The starting design is an 86-residue minibinder that lays its first and third helices against the sensory transduction protein regX3 from Chloroflexota, with further contacts from its middle helix and both ends.

Target sequence: MNILILGEDVKSVNILTFILRQEGYDVSSAVDPAQIERVWADQLTDLLILDEGEIDGALLRRIEMIRGTSSVAMMLLANPASEVDLIDAFEAGIDDYLVKPYSYQILLAHVYTQLRRARTVPSSLVPNLTAANVSLDPERHTVTLPNGDSKQLTNLEFRLMYSLVVNRGHVLSTETLIEKVWGYTGEGDKNLLKSLISRLRAKVESSSREPKLITTVPGVGYMFSPDGG

Starting binder: PRKKDFSEEEVVEFFDELLDYFEELKELKKKSKKGSDESSEEYEEFLKEFKKEMRQFMKLYYGTDDISDEEVEKFFDEFMDVLENN

Predicted starting complex, target first:
């Protein structure tokens, strides 16, 4: 399992690199923007850790740029932030957030969970799902839309989409979706689900303001409802 | 048994202590290269002390007193590798 750590604080990045290597992970790090492109191009990365201070506009733009070219699991380590800033970070594309200061056992648990979730999206043993002119390929984490376009999904986006399509025409409660996406012991909550829905809609809907595939049922949850039903 | 849970601050303090040892080791290595027998003995003695400190951390980190010399050497080598690549 390959982890890439990006951050500006050399000491913090070195500590993370050392600790994660002691746990048996293959870890690369970069503190210089020029190095980031080279490291990113040279290897497959299973988890990207952003080791940051404040959630600001520059960070959000970087997250968006990374997400625009990759579906990698992305974890943010940052100082305490407002709910608005956290929602913005999730909408920009992170999959997980851990507030500083953190315990290293909690960090390791989050890393393990993200890497396990990256591997637990169905393999070739789970059938491709085709319903209502939408096709899901679990091996590639892709969705093929009714217009024939194919989109790459992250692990969490694919789990969410798969859950909705399998249960098409039925409203899945917020609680049910959190469990299906993050699991029994998951760190998911209503705000994380809202952010994940928003990211998924941006990839699969022709308009985020008038969603035609994924319907919000106010006060209840969400439903996959192409053509209204 | 589960490893002892360390705060971020505790890990940073430990790493800082090891960095201080690393910097002093570098200075002693420079003096040893200048060819003094006393400097070479000082380097080797400090290196032993550095690895002794690492062993104490490893005992706490892994929750065991049973740490081999080979394990200390691997831990030391990884620490040095991280510093040399950044």
């Amino acid at each position: 399992m390959n982890i890439l750590i990006l951050g500006e604080d050399v000491k913090s990045v070195n500590i993370l690199t050392f600790i994660l290597r002691q746990e048996g992970y293959d870890v690369s790090s970069a503190v210089d923007p020029a190095q980031i492109e080279r490291v990113w191009a040279d290897q497959l990365t299973d988890l990207l850790i952003l080791d940051e201070g404040e959630i600001d506009g520059a960070l959000l733009r970087r997250i968006e740029m990374i997400r625009g070219t990759s579906s990698v699991a992305m974890m943010l380590l940052a100082n305490p932030a407002s709910e608005v800033d956290l929602i913005d970070a999730f909408e920009a594309g992170i999959d997980d957030y851990l507030v500083k200061p953190y315990s290293y056992q909690i960090l390791l648990a989050h890393v393990y969970t993200q890497l396990r979730r990256a591997r637990t999206v169905p393999s070739s043993l789970v059938p491709n799902l085709t319903a209502a002119n939408v096709s899901l390929d679990p091996e590639r984490h892709t969705v093929t839309l009714p217009n024939g376009d194919s989109k790459q999904l992250t692990n969490l986006e694919f789990r969410l989409m798969y859950s909705l399509v399998v249960n098409r025409g039925h409203v899945l409660s917020t609680e049910t979706l959190i469990e299906k996406v993050w699991g029994y012991t998951g760190e998911g909550d209503k705000n994380l689900l809202k952010s994940l829905i928003s990211r998924l809609r941006a990839k699969v809907e022709s308009s985020s303001r008038e969603p035609k595939l994924i319907t919000t049922v106010p006060g209840v949850g969400y439903m996959f409802s192409p053509d209204g039903g | 048994p589960r490893k002892k849970d360390f705060s971020e601050e505790e890990v940073v303090e430990f790493f800082d202590e090891l960095l201080d040892y690393f910097e002093e080791l570098k200075e002693l290595k420079k003096k040893s290269k200048k060819g003094s027998d006393e400097s070479s003995e000082e380097y080797e003695e400090f290196l032993k002390e550095f690895k002794k400190e690492m062993r104490q951390f490893m005992k706490l980190y892994y929750g065991t007193d049973d740490i081999s010399d080979e394990e200390v050497e691997k831990f030391f080598d990884e620490f040095m590798d991280v510093l040399e690549n950044n």

Every structure and outcome here comes from computation, with no affinity measured.

Binder helix 1 covers target Asn14, Ile15, Ile19 and the stretch around Tyr104, while helix 3 gathers around target Phe18. Salt bridges reach target Lys11, Arg21 and Glu23. Each variant mutates the best binder so far, which I call the template, and is compared with it.

The first variant, asparagine in place of Lys3 and serine in place of Phe15, is predicted to be affinity-reducing. Lys3 pairs with target Glu23 and Phe15 rests on target Asn14 and Ile15, whereas the variant cannot be placed reliably. Losing the charge, the ring or both could be responsible.

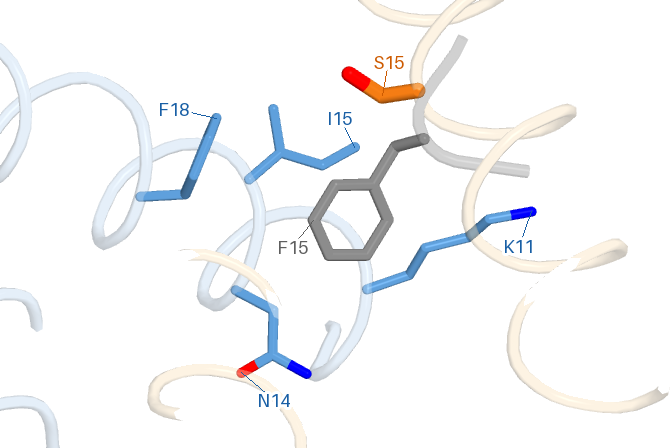
Serine in place of Phe15 near target Lys11, Asn14, Ile15 and Phe18, with the old side chain gray, the new one orange and the target blue. Each close-up shows one of several predicted models, with close polar atoms joined by dashes; only those that persist from model to model count as bonds in the text.

Methionine in place of Glu8 and aspartate in place of Glu78 send predicted binding upward, making this the template. Met8 stays against target Tyr102 and Tyr104 and adds Ile19, a greasy setting that plausibly suits it better than a carboxylate. Asp78 trades a salt bridge with target Arg21 for a hydrogen bond to target Gln22. Either mutation could supply the gain.

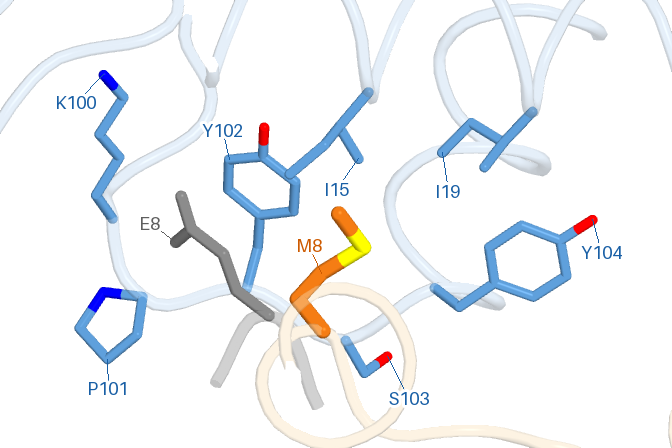
Methionine in place of Glu8, among target Ile19, Pro101, Tyr102 and Tyr104.

For glutamine in place of Phe6 with histidine in place of Tyr61, the expected effect on affinity is detrimental. Both original residues engage target Tyr104, Phe6 through its backbone and Tyr61 through packing and a hydrogen bond. No dependable pose emerges to show what is lost.

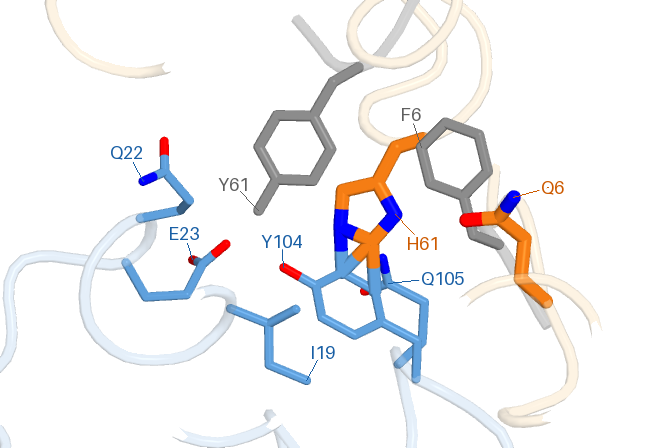
Histidine in place of Tyr61 and glutamine in place of Phe6, near target Ile19, Glu23 and Tyr104.

With serine in place of Asp16, modelled binding comes out weaker than the template's. This mutation alone leaves the pose uncertain. Asp16 forms a salt bridge with target Lys11 that neutral serine cannot make, so the charge pair probably helps anchor helix 1.

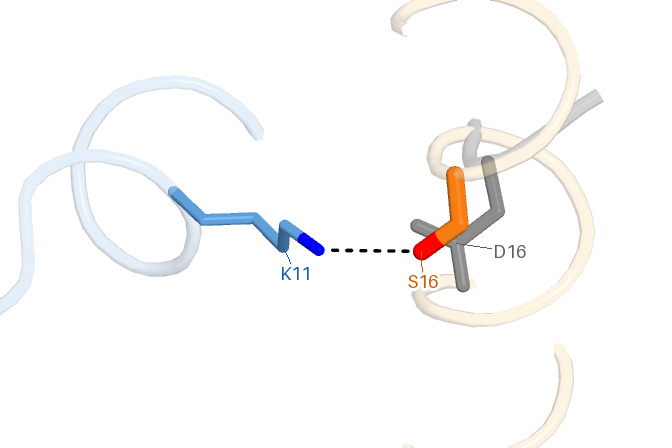
Serine in place of Asp16, beside target Lys11.

Per the model, histidine in place of Asp5 moves binding neither up nor down, so the template stands. Both residues lean on target Gln105, a contact that apparently needs no negative charge.

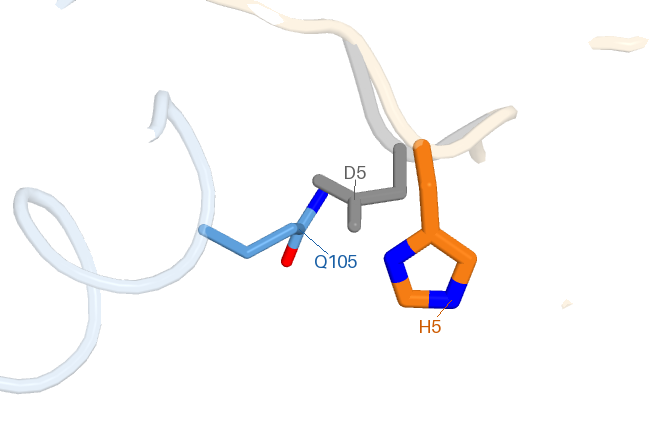
Histidine in place of Asp5, beside target Gln105.

Valine in place of Asp5, leucine in place of Tyr61 and glutamine in place of Asn86 are together predicted to be affinity-neutral, and are not adopted. Val5 only grazes the target. Leu61 and Gln86 keep their packing on target Tyr104 and Asn14, respectively, but drop the hydrogen bonds, which therefore look dispensable in this combination.

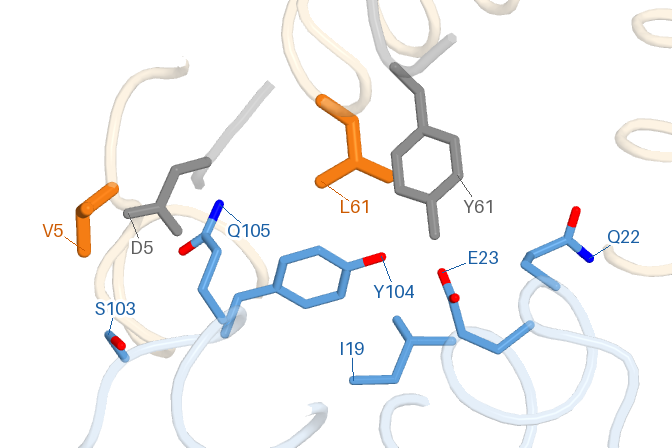
Leucine in place of Tyr61 and valine in place of Asp5, near target Ile19, Tyr104 and Gln105.

Glutamine in place of Asp5 plus phenylalanine in place of Val12 leaves computed binding about level, and the template unchanged. Gln5 still meets target Gln105. Phe12 keeps target Ile15 and also reaches Ser12, but the wider contact brings no evident benefit.

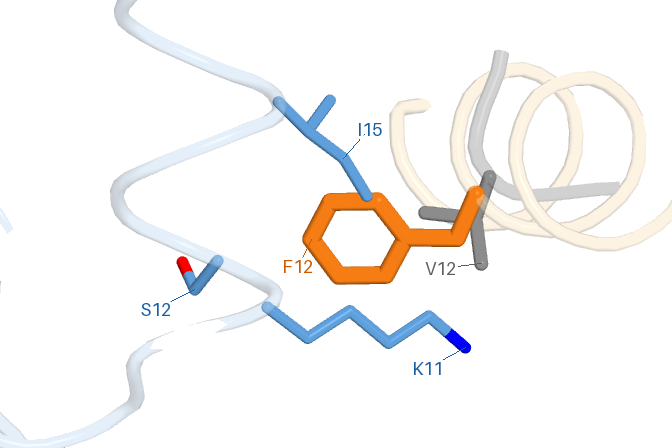
Phenylalanine in place of Val12, near target Lys11, Ser12 and Ile15.

For tryptophan in place of Phe15, the predicted effect on affinity is beneficial, and the mutation is kept. Phenylalanine covers target Asn14 and Ile15, while tryptophan extends to target Lys11 and Phe18 too. With no other mutation present, the credit is clear. The larger ring probably helps by burying more surface along successive turns of the target helix.

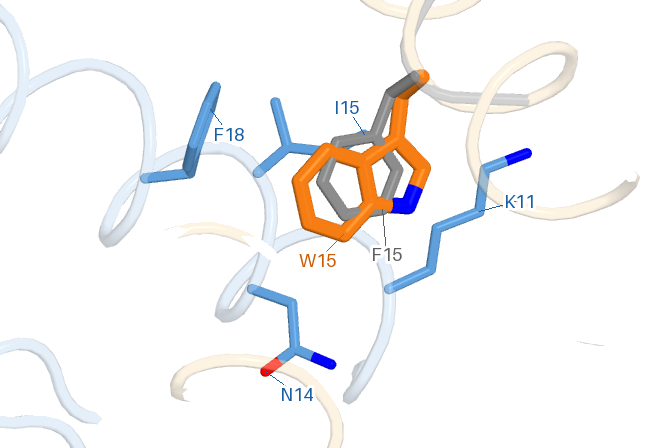
Tryptophan in place of Phe15, against target Lys11, Asn14, Ile15 and Phe18.

With isoleucine in place of Phe75 and tyrosine in place of Asp81, predicted binding comes out weaker. Ile75 still touches target Phe18 and Gln22, though without an aromatic face. Tyr81 packs against target Arg21 where Asp81 makes a salt bridge. Binder Asp78 picks up that bridge, apparently without making up the difference.

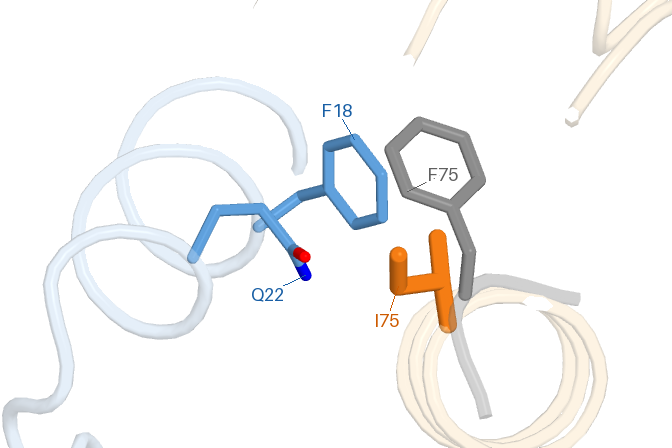
Isoleucine in place of Phe75, beside target Phe18 and Gln22.

After arginine in place of Lys3, serine in place of Tyr61 and tryptophan in place of Val82, modelled binding moves sharply downward. There is no trustworthy pose, so the reasons are guesses. Serine is probably too short for Tyr61's contacts with target Glu23 and Tyr104, and tryptophan may crowd Val82's seat by target Asn14 and Phe18. Arginine does retain the charge that pairs with target Glu23.

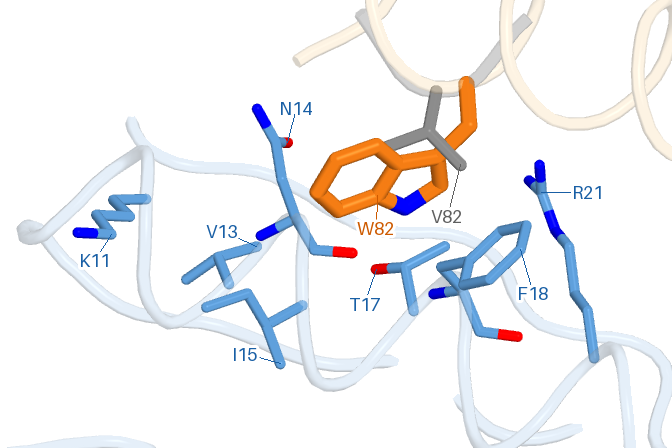
Tryptophan in place of Val82 near target Asn14, Thr17 and Phe18, with the variant laid onto the template's pose.

Valine in place of Asp5, glutamate in place of Val12 and glutamine in place of Asn86 are predicted to be affinity-enhancing, and all carry forward. Position 12 shifts its packing from target Ile15 to Lys11, where opposite charges may help, although no salt bridge appears. Val5 and Gln86 merely brush the target. Both also featured in a neutral variant, which hints at Glu12 without isolating it.

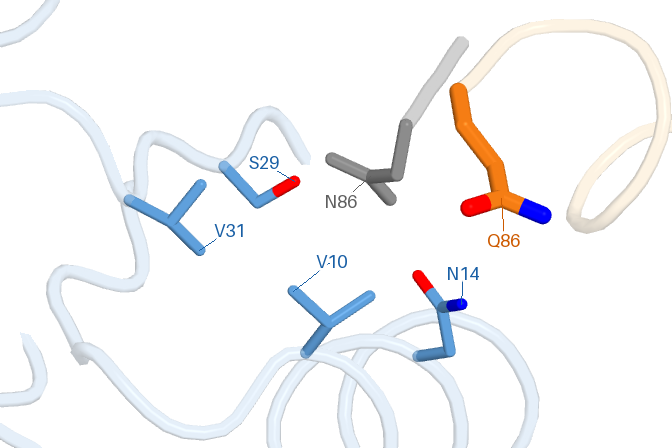
Glutamine in place of Asn86, near target Val10 and Asn14.

For isoleucine in place of Lys4 and leucine in place of Asp20, the direction of computed binding is upward, and both join the template. Ile4 preserves a backbone hydrogen bond to target Gln105 and adds hydrophobic packing on target Ile19 and Tyr104, though two backbone hydrogen bonds nearby disappear. Position 20 has no lasting target contact before or after, so any contribution from it is presumably indirect.

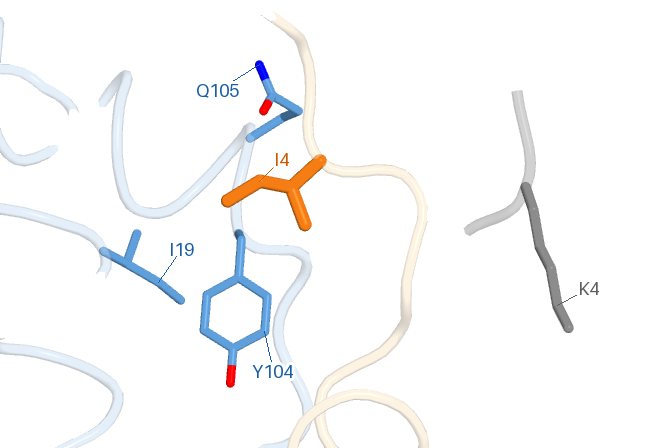
Isoleucine in place of Lys4 near target Ile19, Tyr104 and Gln105, with the old binder laid onto the new pose.

Arginine in place of Met8 with leucine in place of Val11 has a detrimental effect on predicted affinity. Arg8 keeps target Tyr102 and Tyr104 but loses Lys100 and Pro101. Leu11 gains target Ile19, while binder Ile4 comes off target Ile19 and Tyr104. A misplaced positive charge or crowding by leucine could explain it.

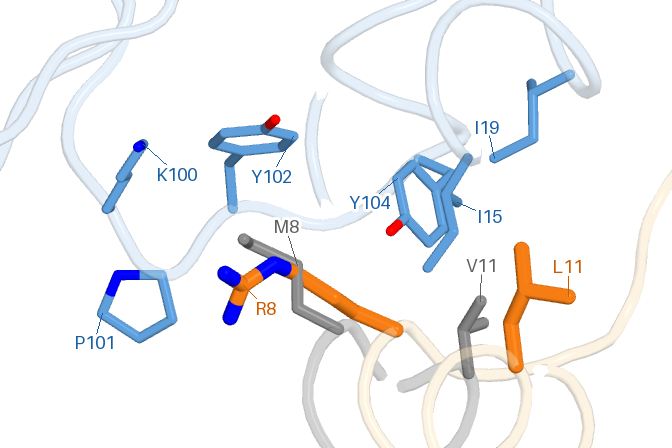
Arginine in place of Met8 and leucine in place of Val11, near target Ile19, Lys100 and Tyr104.

With glutamate in place of Lys3 and tryptophan in place of Phe79, modelled binding comes out far weaker. The two positions keep their partners, target Gln105 and Phe18, but binder Tyr62, Asp78 and Val82 lose contacts with target Gln22, Phe18 and Thr17, respectively. The bigger ring may unseat helix 3, and the charge reversal may be unwelcome near target Glu23.

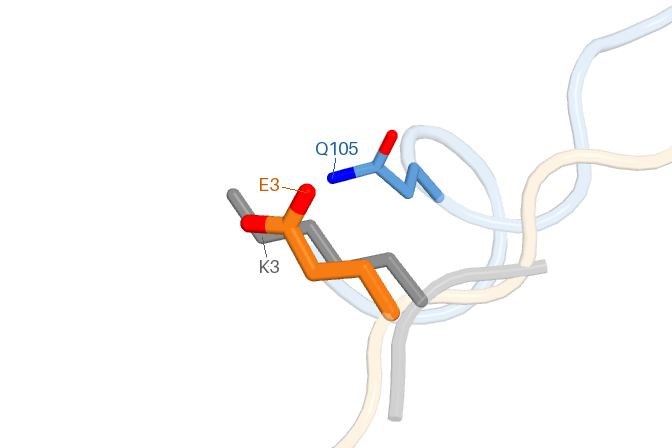
Glutamate in place of Lys3, beside target Gln105.

Per the model, aspartate in place of Phe6 and tyrosine in place of Asp78 move binding steeply downward. Where Phe6 only skims the target, Asp6 makes backbone hydrogen bonds with target Ser103 and Tyr104, yet binder Ile4 loses its packing and its own hydrogen bond. Tyr78 also gives up the hydrogen bond to target Gln22. The new contacts seem a poor trade for those displaced.

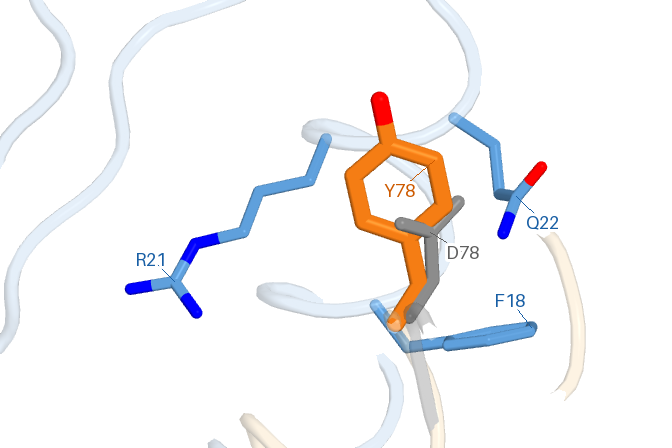
Tyrosine in place of Asp78, near target Phe18, Arg21 and Gln22.

Methionine in place of Phe6 and threonine in place of Asp78 are computed to be affinity-enhancing, giving a new template. Met6 remains marginal at target Tyr104, and Thr78 retains the packing on target Phe18 and the hydrogen bond to target Gln22, so these contacts do not explain the gain. A subtle reseating might, since binder Phe57 now meets target Phe18 and binder Tyr61 meets target Ile19.

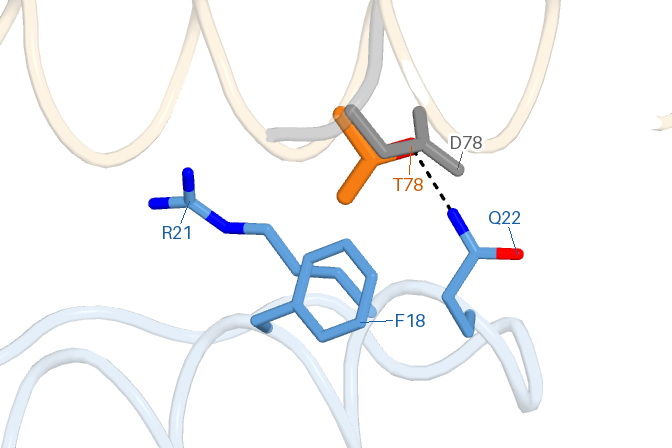
Threonine in place of Asp78, near target Phe18, Arg21 and Gln22.

Lysine in place of Glu13 shifts predicted binding in neither direction and is not kept. Neither side chain holds a contact with the target, which probably explains why reversing the charge is tolerated.

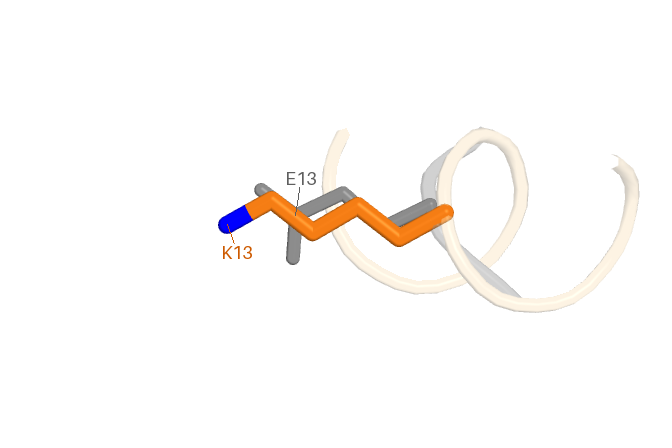
Lysine in place of Glu13, with no target residue close enough to draw.

The best design overall is therefore the template that gained Met6 and Thr78, which also carries Ile4, Val5, Met8, Glu12, Trp15, Leu20 and Gln86. It is predicted to bind far better than the starting design, with a confidently modelled interface.

Final binder: PRKIVMSMEEVEEFWDELLLYFEELKELKKKSKKGSDESSEEYEEFLKEFKKEMRQFMKLYYGTDDISDEEVEKFFDTFMDVLENQ

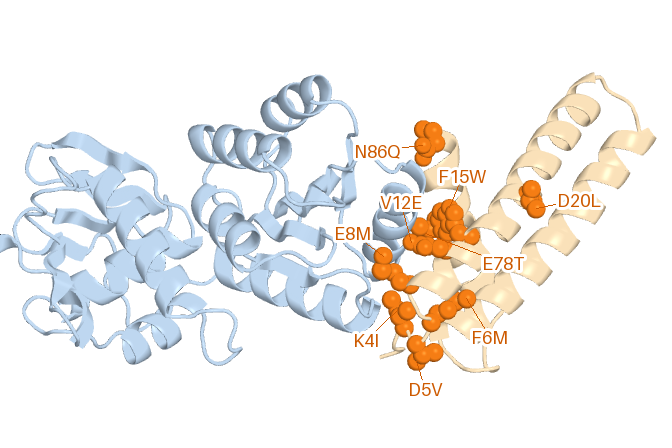
The final complex, with the target pale blue, the binder pale orange and side chains that differ from the start as orange spheres.

For this target, the predictions favor broad hydrophobic coverage of its Ile15, Phe18, Ile19 and Tyr104. On the binder, that means tryptophan at 15 and nonpolar side chains at 4, 8 and 11, with tyrosine or perhaps leucine at 61. Binder Phe57, Phe75, Phe79 and Val82 surround target Phe18, and position 78 does best with a small side chain that hydrogen bonds to target Gln22. Acidic residues suit target Lys11 and Arg21, most clearly binder Asp16 and more tentatively Glu12 and Asp81. Binder positions 5 and 13 are permissive.

The predictions argue against removing the binder's charge at 16. On evidence from combined mutations only, they also disfavor extra bulk at 78, 79 or 82, arginine at 8, polar replacements at 6, serine at 15 or 61, and replacing Lys3.